# Editing a minibinder against an EboA domain-containing protein

The target is an EboA domain-containing protein from Nonomuraea angiospora.

Target sequence: MKEPAREWLAQAVRQVEADPYAIHRLFAQAERRGGPGARRALLKALGGDHAVIRKLYERGDTGERLAILSALPELDLGPAAVDLVEDALRANDARLVAAALGPYGSAWLDD

Starting binder, 78 residues: ESELKKKFKQFYKTNKDLEDKILKKAFKYWLKNNAEELKVIGGFKKDKESRKEFYEIFLKIKKEMKKKDKKKKKKKKN

Backbone model:
């Protein structure tokens, strides 16, 4: 029997590849419909569109924000997302702080 | 208890589950993010010497808080 989650995710990835703005309707339902790792797959399909990534982060819950912060090293953004990392460092939430200080934050934050 | 010590305790309580390397980095950025308040309540300056001094103060508070956490665990067991 085919996994409905794998099918959904494959279609969602294709939609984002064809139209980056599709991620705004897909991202919030990604974990529920596509399972663990679906958010990361959508972010990788989106790539380095800082404006879209910022909107996803600003409107995201903690889980969505954690997924975005964890994916940053894979998105070829250079220093463009440092502001998101800095926002996460101001959060009163150790999970967001830890994600902010992962590989992307370590590479791009000023000392 | 000083306002500075209260702020350091707050930071510790929020972040105490972080690994030590990450906690040190988190403290560094916390100083940067709160520099104006820390200047007012504790004389913090945005230079290497002041960051080192404040980190040493934090380490003393961290040690105190760790001892307090161990005593609470021992009392619950008894």
């Amino acid at each position: 029997m085919k996994e409905p989650a794998r099918e959904w995710l494959a279609q969602a990835v294709r939609q984002v590849e064809a139209d980056p703005y599709a991620i705004h309707r897909l991202f919030a339902q990604a974990e529920r419909r596509g399972g663990p790792g679906a958010r990361r797959a959508l972010l990788k399909a989106l790539g380095g569109d800082h404006a879209v990534i910022r909107k996803l982060y600003e409107r995201g819950d903690t889980g969505e924000r954690l997924a975005i912060l964890s994916a940053l090293p894979e998105l070829d953004l250079g220093p463009a997302a440092v502001d998101l990392v800095e926002d996460a460092l101001r959060a009163n939430d150790a999970r967001l702080v830890a994600a902010a200080l992962g590989p992307y934050g370590s590479a791009w934050l000023d000392d | 208890e000083s306002e500075l010590k209260k702020k350091f305790k707050q930071f510790y309580k929020t972040n105490k589950d972080l690994e030590d390397k990450i906690l040190k980095k988190a403290f560094k950025y916390w100083l940067k993010n709160n520099a104006e308040e820390l200047k007012v309540i504790g004389g913090f300056k945005k230079d290497k010497e002041s960051r080192k001094e404040f980190y040493e103060i934090f380490l003393k508070i961290k040690k105190e808080m760790k001892k307090k956490d161990k005593k609470k665990k021992k009392k619950k067991k008894n």

Every structure and outcome here is a computer prediction, and none has been measured.

## Round 1

The first edits are L18R, K25Y and K28R. The binder's loop residue Leu18 rests on the target's Ala94 and Ala98. In helix 2, Lys25 grazes the target's Leu101 and Ser106, while Lys28 forms a salt bridge with its Asp111.

Computed binding drops sharply, and the variant has no reliable placement. A long, charged arginine may suit two small, nonpolar alanines poorly.

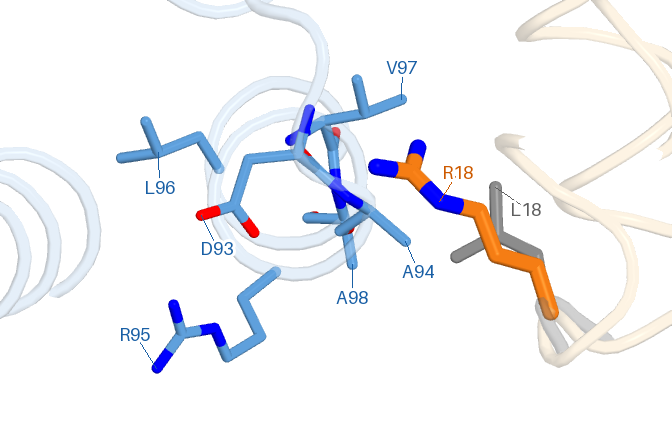
L18R on the earlier pose beside target Ala94 and Ala98, with the old side chain gray, the new one orange and target residues blue. Only one of the repeated predictions is pictured each time, with dashes for its possible hydrogen bonds; a bond that most other predictions lack is treated as absent in the text.

## Round 2

L18N and K28D revisit two of those sites. Y29M replaces a helix 2 tyrosine that lies against the target's Leu89, Leu101 and Leu109 and hydrogen-bonds to its Asp110 backbone.

This variant is predicted to bind much worse, with no dependable pose. Aspartate could repel the target's Asp111, and asparagine offers less nonpolar surface than leucine.

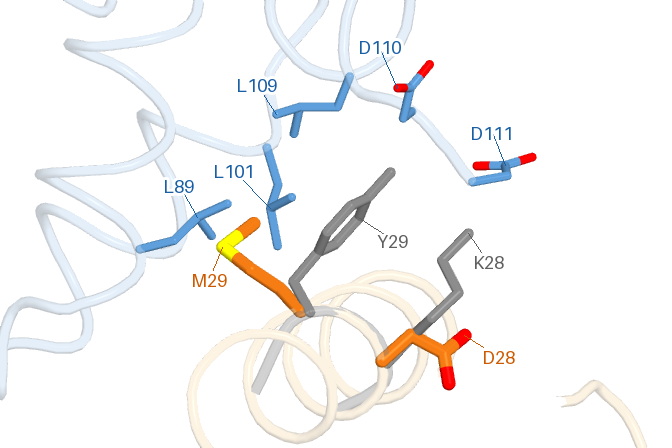
Y29M and K28D on the earlier pose, near target Leu89, Leu101 and Asp111.

## Round 3

A26L, K28Q and K32F all fall in helix 2. Besides the Lys28 salt bridge, they affect Ala26, which brushes the target's Val97 and Leu101, and Lys32, which just reaches its Asp110.

The result is expected to be a far weaker binder, and its position is uncertain. Swapping two lysines for neutral residues may cost attraction to the target's acidic end.

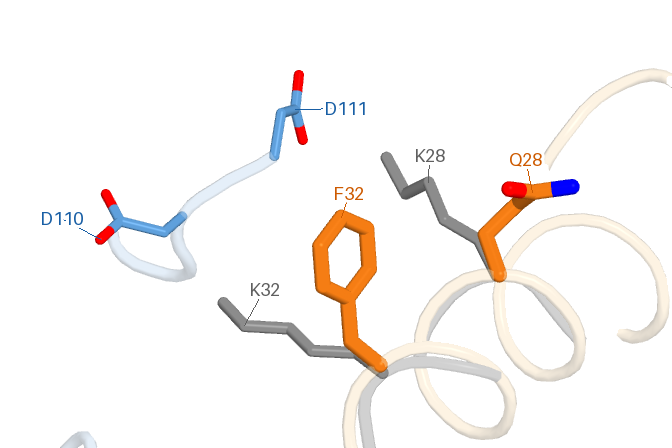
K32F and K28Q on the earlier pose, with target Asp110 and Asp111.

## Round 4

Next come N15Q, A26W and K28N. Asn15, in binder helix 1, lightly touches the target's Ala94 and Val97; the other edits replace small Ala26 and salt-bridging Lys28.

Computed binding falls steeply, and no convincing complex emerges. Tryptophan may be too bulky for a spot where alanine already reaches the target.

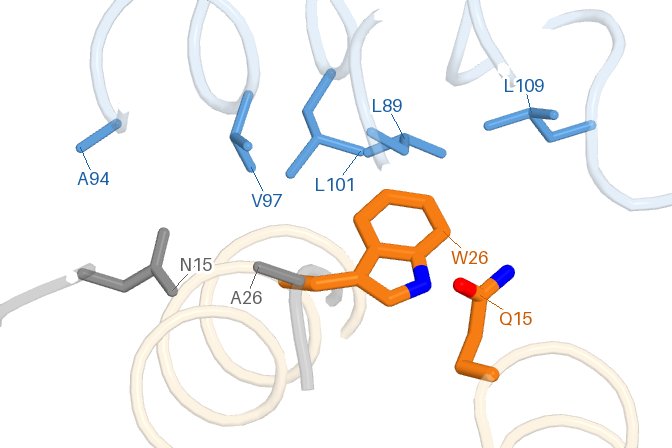
A26W and N15Q, with target Ala94, Val97 and Leu101.

## Round 5

I22T changes a helix 2 residue resting on the target's Leu101. With it, Y29L removes the ring from the target's three leucines, and K32I removes a charge near its Asp110.

The design is predicted to bind far worse and cannot be placed reliably. Losing the tyrosine's packing and hydrogen bond is one possible cause.

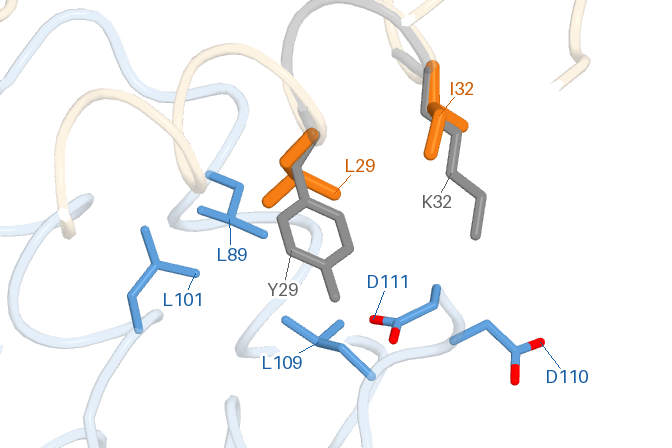
Y29L and K32I on the earlier pose, near target Leu89, Leu109 and Asp110.

## Round 6

T14S trims a helix 1 residue that sits against the target's Asn92. K25M and K28S replace the lysines near its Leu101 and Asp111.

Computed binding goes down, and the pose is unresolved. The lost salt bridge could contribute, although every variant at binder position 28 also carries other edits.

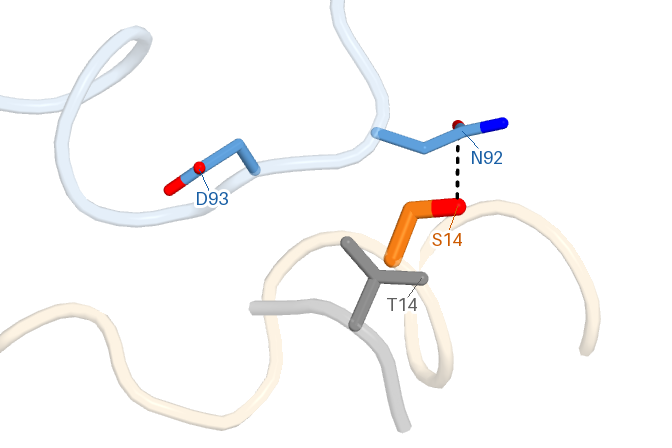
T14S beside target Asn92 and Asp93.

## Round 7

K25F, A26M and Y29W enlarge or reshape three binder side chains around the target's Leu101. Lys25 and Ala26 only skim it, whereas Tyr29 makes firm contact.

A much weaker binder is expected, with no trustworthy pose. Nonpolar groups generally suit leucines, but this much bulk may keep the helix from settling.

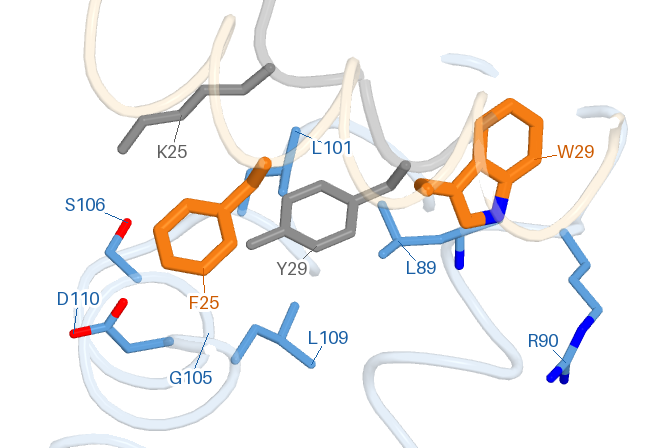
Y29W and K25F, with target Leu89, Leu101 and Leu109.

## Round 8

N15Q and L18M alter the two binder residues flanking the target's Ala94. K25R keeps a positive charge near its Leu101 and Ser106.

Though conservative, this set is predicted to bind worse, and its placement is doubtful. Methionine may not reproduce leucine's fit against the alanines.

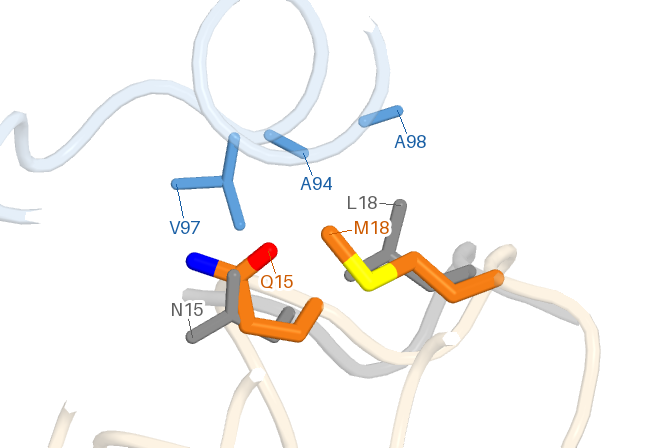
L18M and N15Q, with target Ala94, Val97 and Ala98.

## Round 9

L18V shortens the binder's contact with the alanines, K25P replaces a marginal contact with proline, and Y29R swaps the ring on the target's leucines for arginine.

Computed binding is about unchanged, so the starting design remains the current lead. The binder shifts: Val18 meets the target's Arg95, Arg29 lies along its Leu89, Val97 and Leu101, and Pro25 has no lasting contact. The salt bridge disappears, but helix 1 gains contacts with the target's Asn92 and Asp93, perhaps compensating.

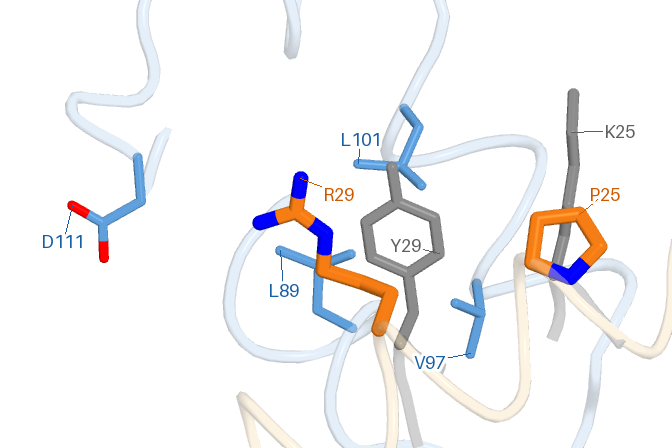
Y29R and K25P, with the old binder laid onto the new pose, near target Leu89, Val97 and Leu101.

## Round 10

T14N and N15M change the helix 1 pair that contacts the target's Asn92 and skims its Ala94 and Val97. Y29H puts a smaller ring at its three leucines.

Computed binding rises sharply, and all three edits enter the current lead. Asn14 stays on the target's Asn92, while Met15 settles against its Asn92, Ala94 and Val97. His29 keeps only the target's Leu89, and the Lys28 salt bridge is gone. Methionine's flexible, nonpolar chain plausibly outweighs those losses, though no edit is tested alone.

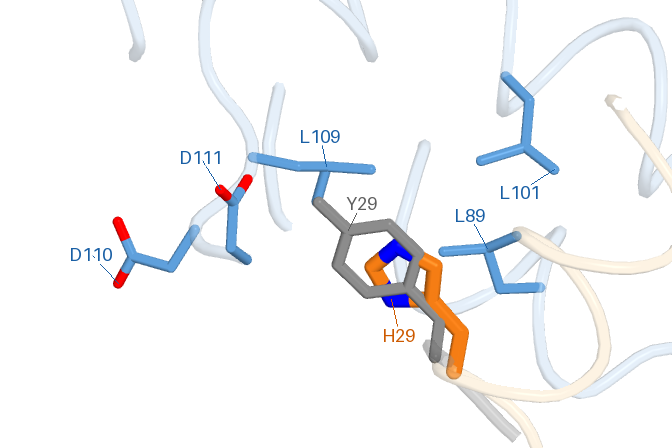
Y29H, with target Leu89, Leu101 and Leu109.

## Round 11

K24R, K25R and R51W follow. Of the binder residues replaced, only Lys25 reaches the target, lightly, at Leu101 and Ser106.

The variant is predicted to bind about as well, and is set aside. Arg25 lies against the target's Leu101 and hydrogen-bonds to that residue's backbone and to Ser106; Arg24 and Trp51 make no steady contact. The added bonds may only repay the cost of taking arginine out of water.

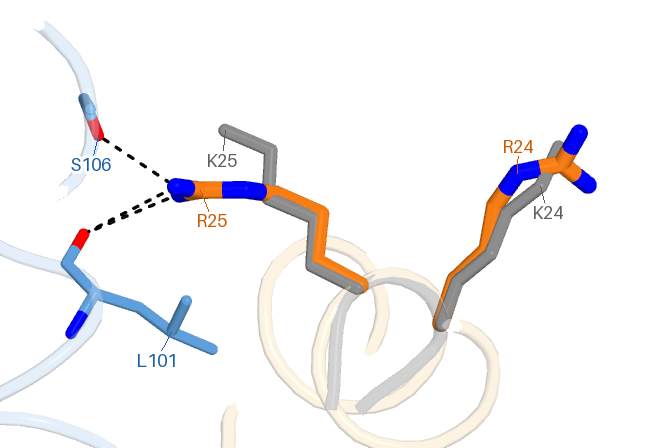
K25R and K24R, with target Leu101 and Ser106.

## Round 12

M15K puts a charge where methionine covers the target's Asn92, Ala94 and Val97. K13E and Y55W change binder residues with no steady target contact.

This is expected to be a much weaker binder, lacking a credible pose. Burying lysine's charge against a largely nonpolar patch is the likeliest problem.

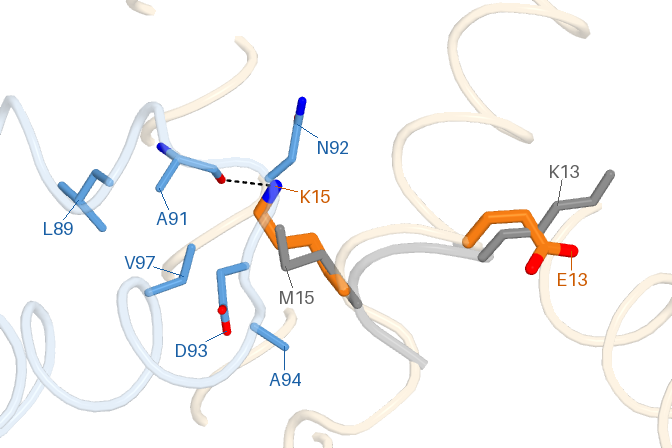
M15K and K13E, with target Asn92, Ala94 and Val97.

## Round 13

N14T and M15N restore the binder's original residues at the target's Asn92, Ala94 and Val97. D17S changes a loop residue with no regular partner.

Computed binding goes down a long way. Thr14 still meets the target's Asn92 and Ser17 grazes its Ala94, but Asn15 only brushes Ala94 and Val97. Since His29 is retained, this supports the inference that helix 1, particularly Met15, drives the round 10 gain.

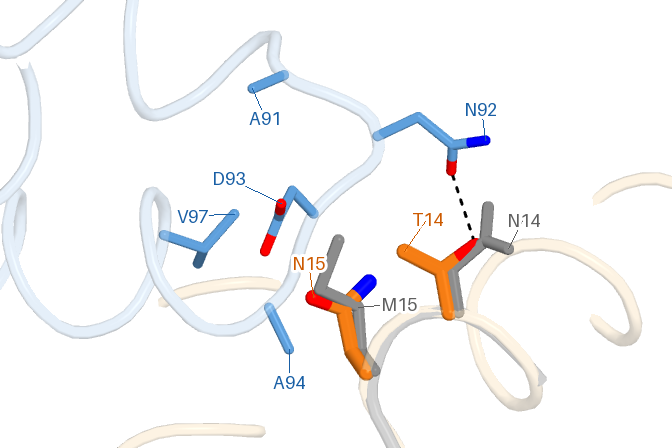
M15N and N14T, with target Asn92, Ala94 and Val97.

## Round 14

N14A, L18I and H29F alter the binder's contacts with the target's Asn92, its two alanines and its Leu89, respectively.

The design is predicted to bind far worse. Phe29 reaches all three target leucines and Ala14 still meets the target's Asn92. However, Ile18 keeps only Ala98 of the target's alanines, and Met15 loses its Asn92 contact. Loosening this end of the interface may cost more than phenylalanine adds.

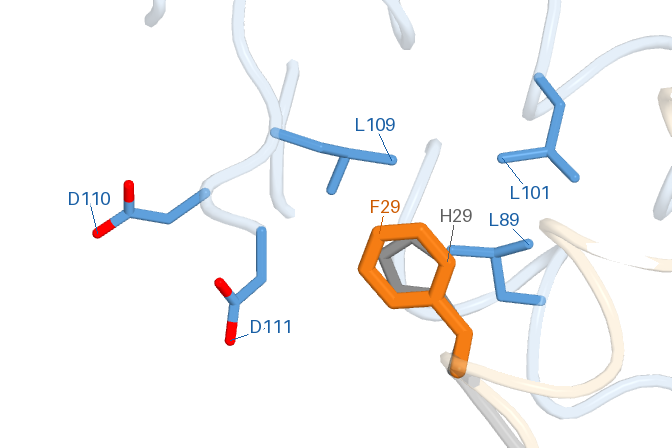
H29F, with target Leu89, Leu101 and Leu109.

## Round 15

M15Y, K25Y and A26H introduce three rings. Met15 sits snugly on the target's Asn92, Ala94 and Val97, while Lys25 and Ala26 skim its Leu101.

Computed binding drops heavily, leaving no reliable pose. Rigid rings may crowd spaces that accommodate methionine and alanine.

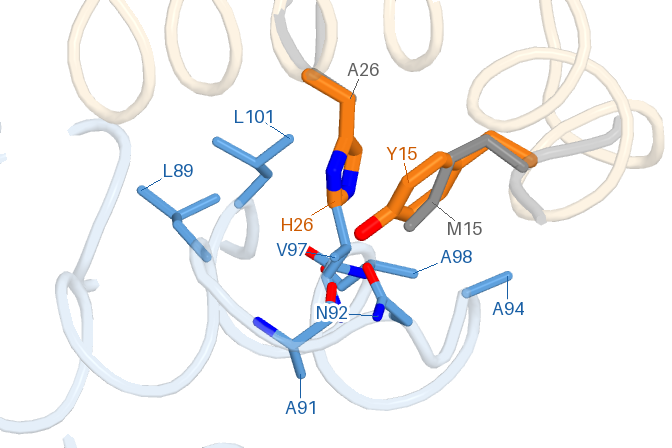
M15Y and A26H on the earlier pose, near target Asn92, Val97 and Leu101.

## Round 16

D17T and K21D change binder residues without steady target contacts. I22T, seen in round 5, again replaces the isoleucine on the target's Leu101.

The variant is expected to be a stronger binder and becomes the current lead with all three edits. Thr22 keeps the contact with the target's Leu101, Thr17 grazes its Ala94, and Asp21 has no steady partner. These small contact changes don't explain the gain, but threonine is tolerated at position 22 in this setting.

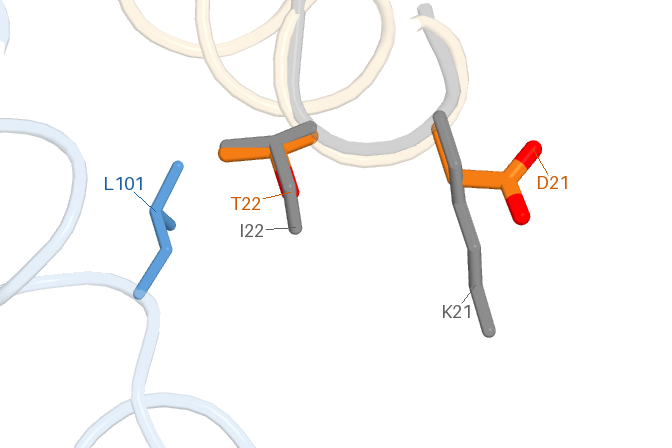
I22T and K21D, with target Leu101.

## Round 17

E36K in helix 2 joins E49K and R51W in helix 3. None of these binder positions has a steady contact with the target.

Computed binding holds level, and the current lead stays. The new side chains also stay clear of the target, which probably explains the indifference.

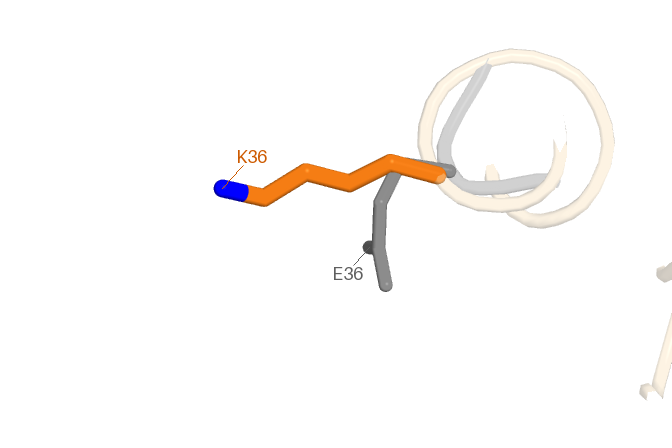
E36K, with no target residue close enough to draw.

## What the target wants

The best design comes from round 16 and carries T14N, N15M, D17T, K21D, I22T and Y29H. It is predicted to bind far better than the start, with a confidently modelled interface.

Final sequence: ESELKKKFKQFYKNMKTLEDDTLKKAFKHWLKNNAEELKVIGGFKKDKESRKEFYEIFLKIKKEMKKKDKKKKKKKKN

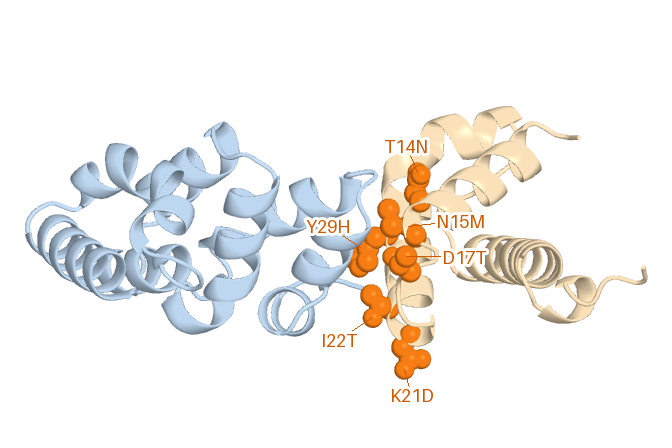
The final complex, with the target pale blue, the binder pale orange and side chains that differ from the start as orange spheres.

The predictions favor a flexible, nonpolar methionine at binder position 15, covering the target's Asn92, Ala94 and Val97. Beside it, they favor Asn14 on the target's Asn92 and Leu18 across its Ala94 and Ala98. Along helix 2, compact Thr22 meets the target's Leu101, the small ring of His29 contacts its Leu89 and Leu109 in the final model, and Asn33 rests on its Arg90. The starting salt bridge appears dispensable.

Because edits always come in groups, the cautions are inferences. The predictions discourage lysine, asparagine or tyrosine in place of Met15, polar replacements for Leu18, and anything bulkier than alanine at binder position 26. Extra contacts at positions 25 and 29 bring no predicted gain in the combinations tried, so preserving the fit around the target's Asn92 and Ala94 appears to matter more.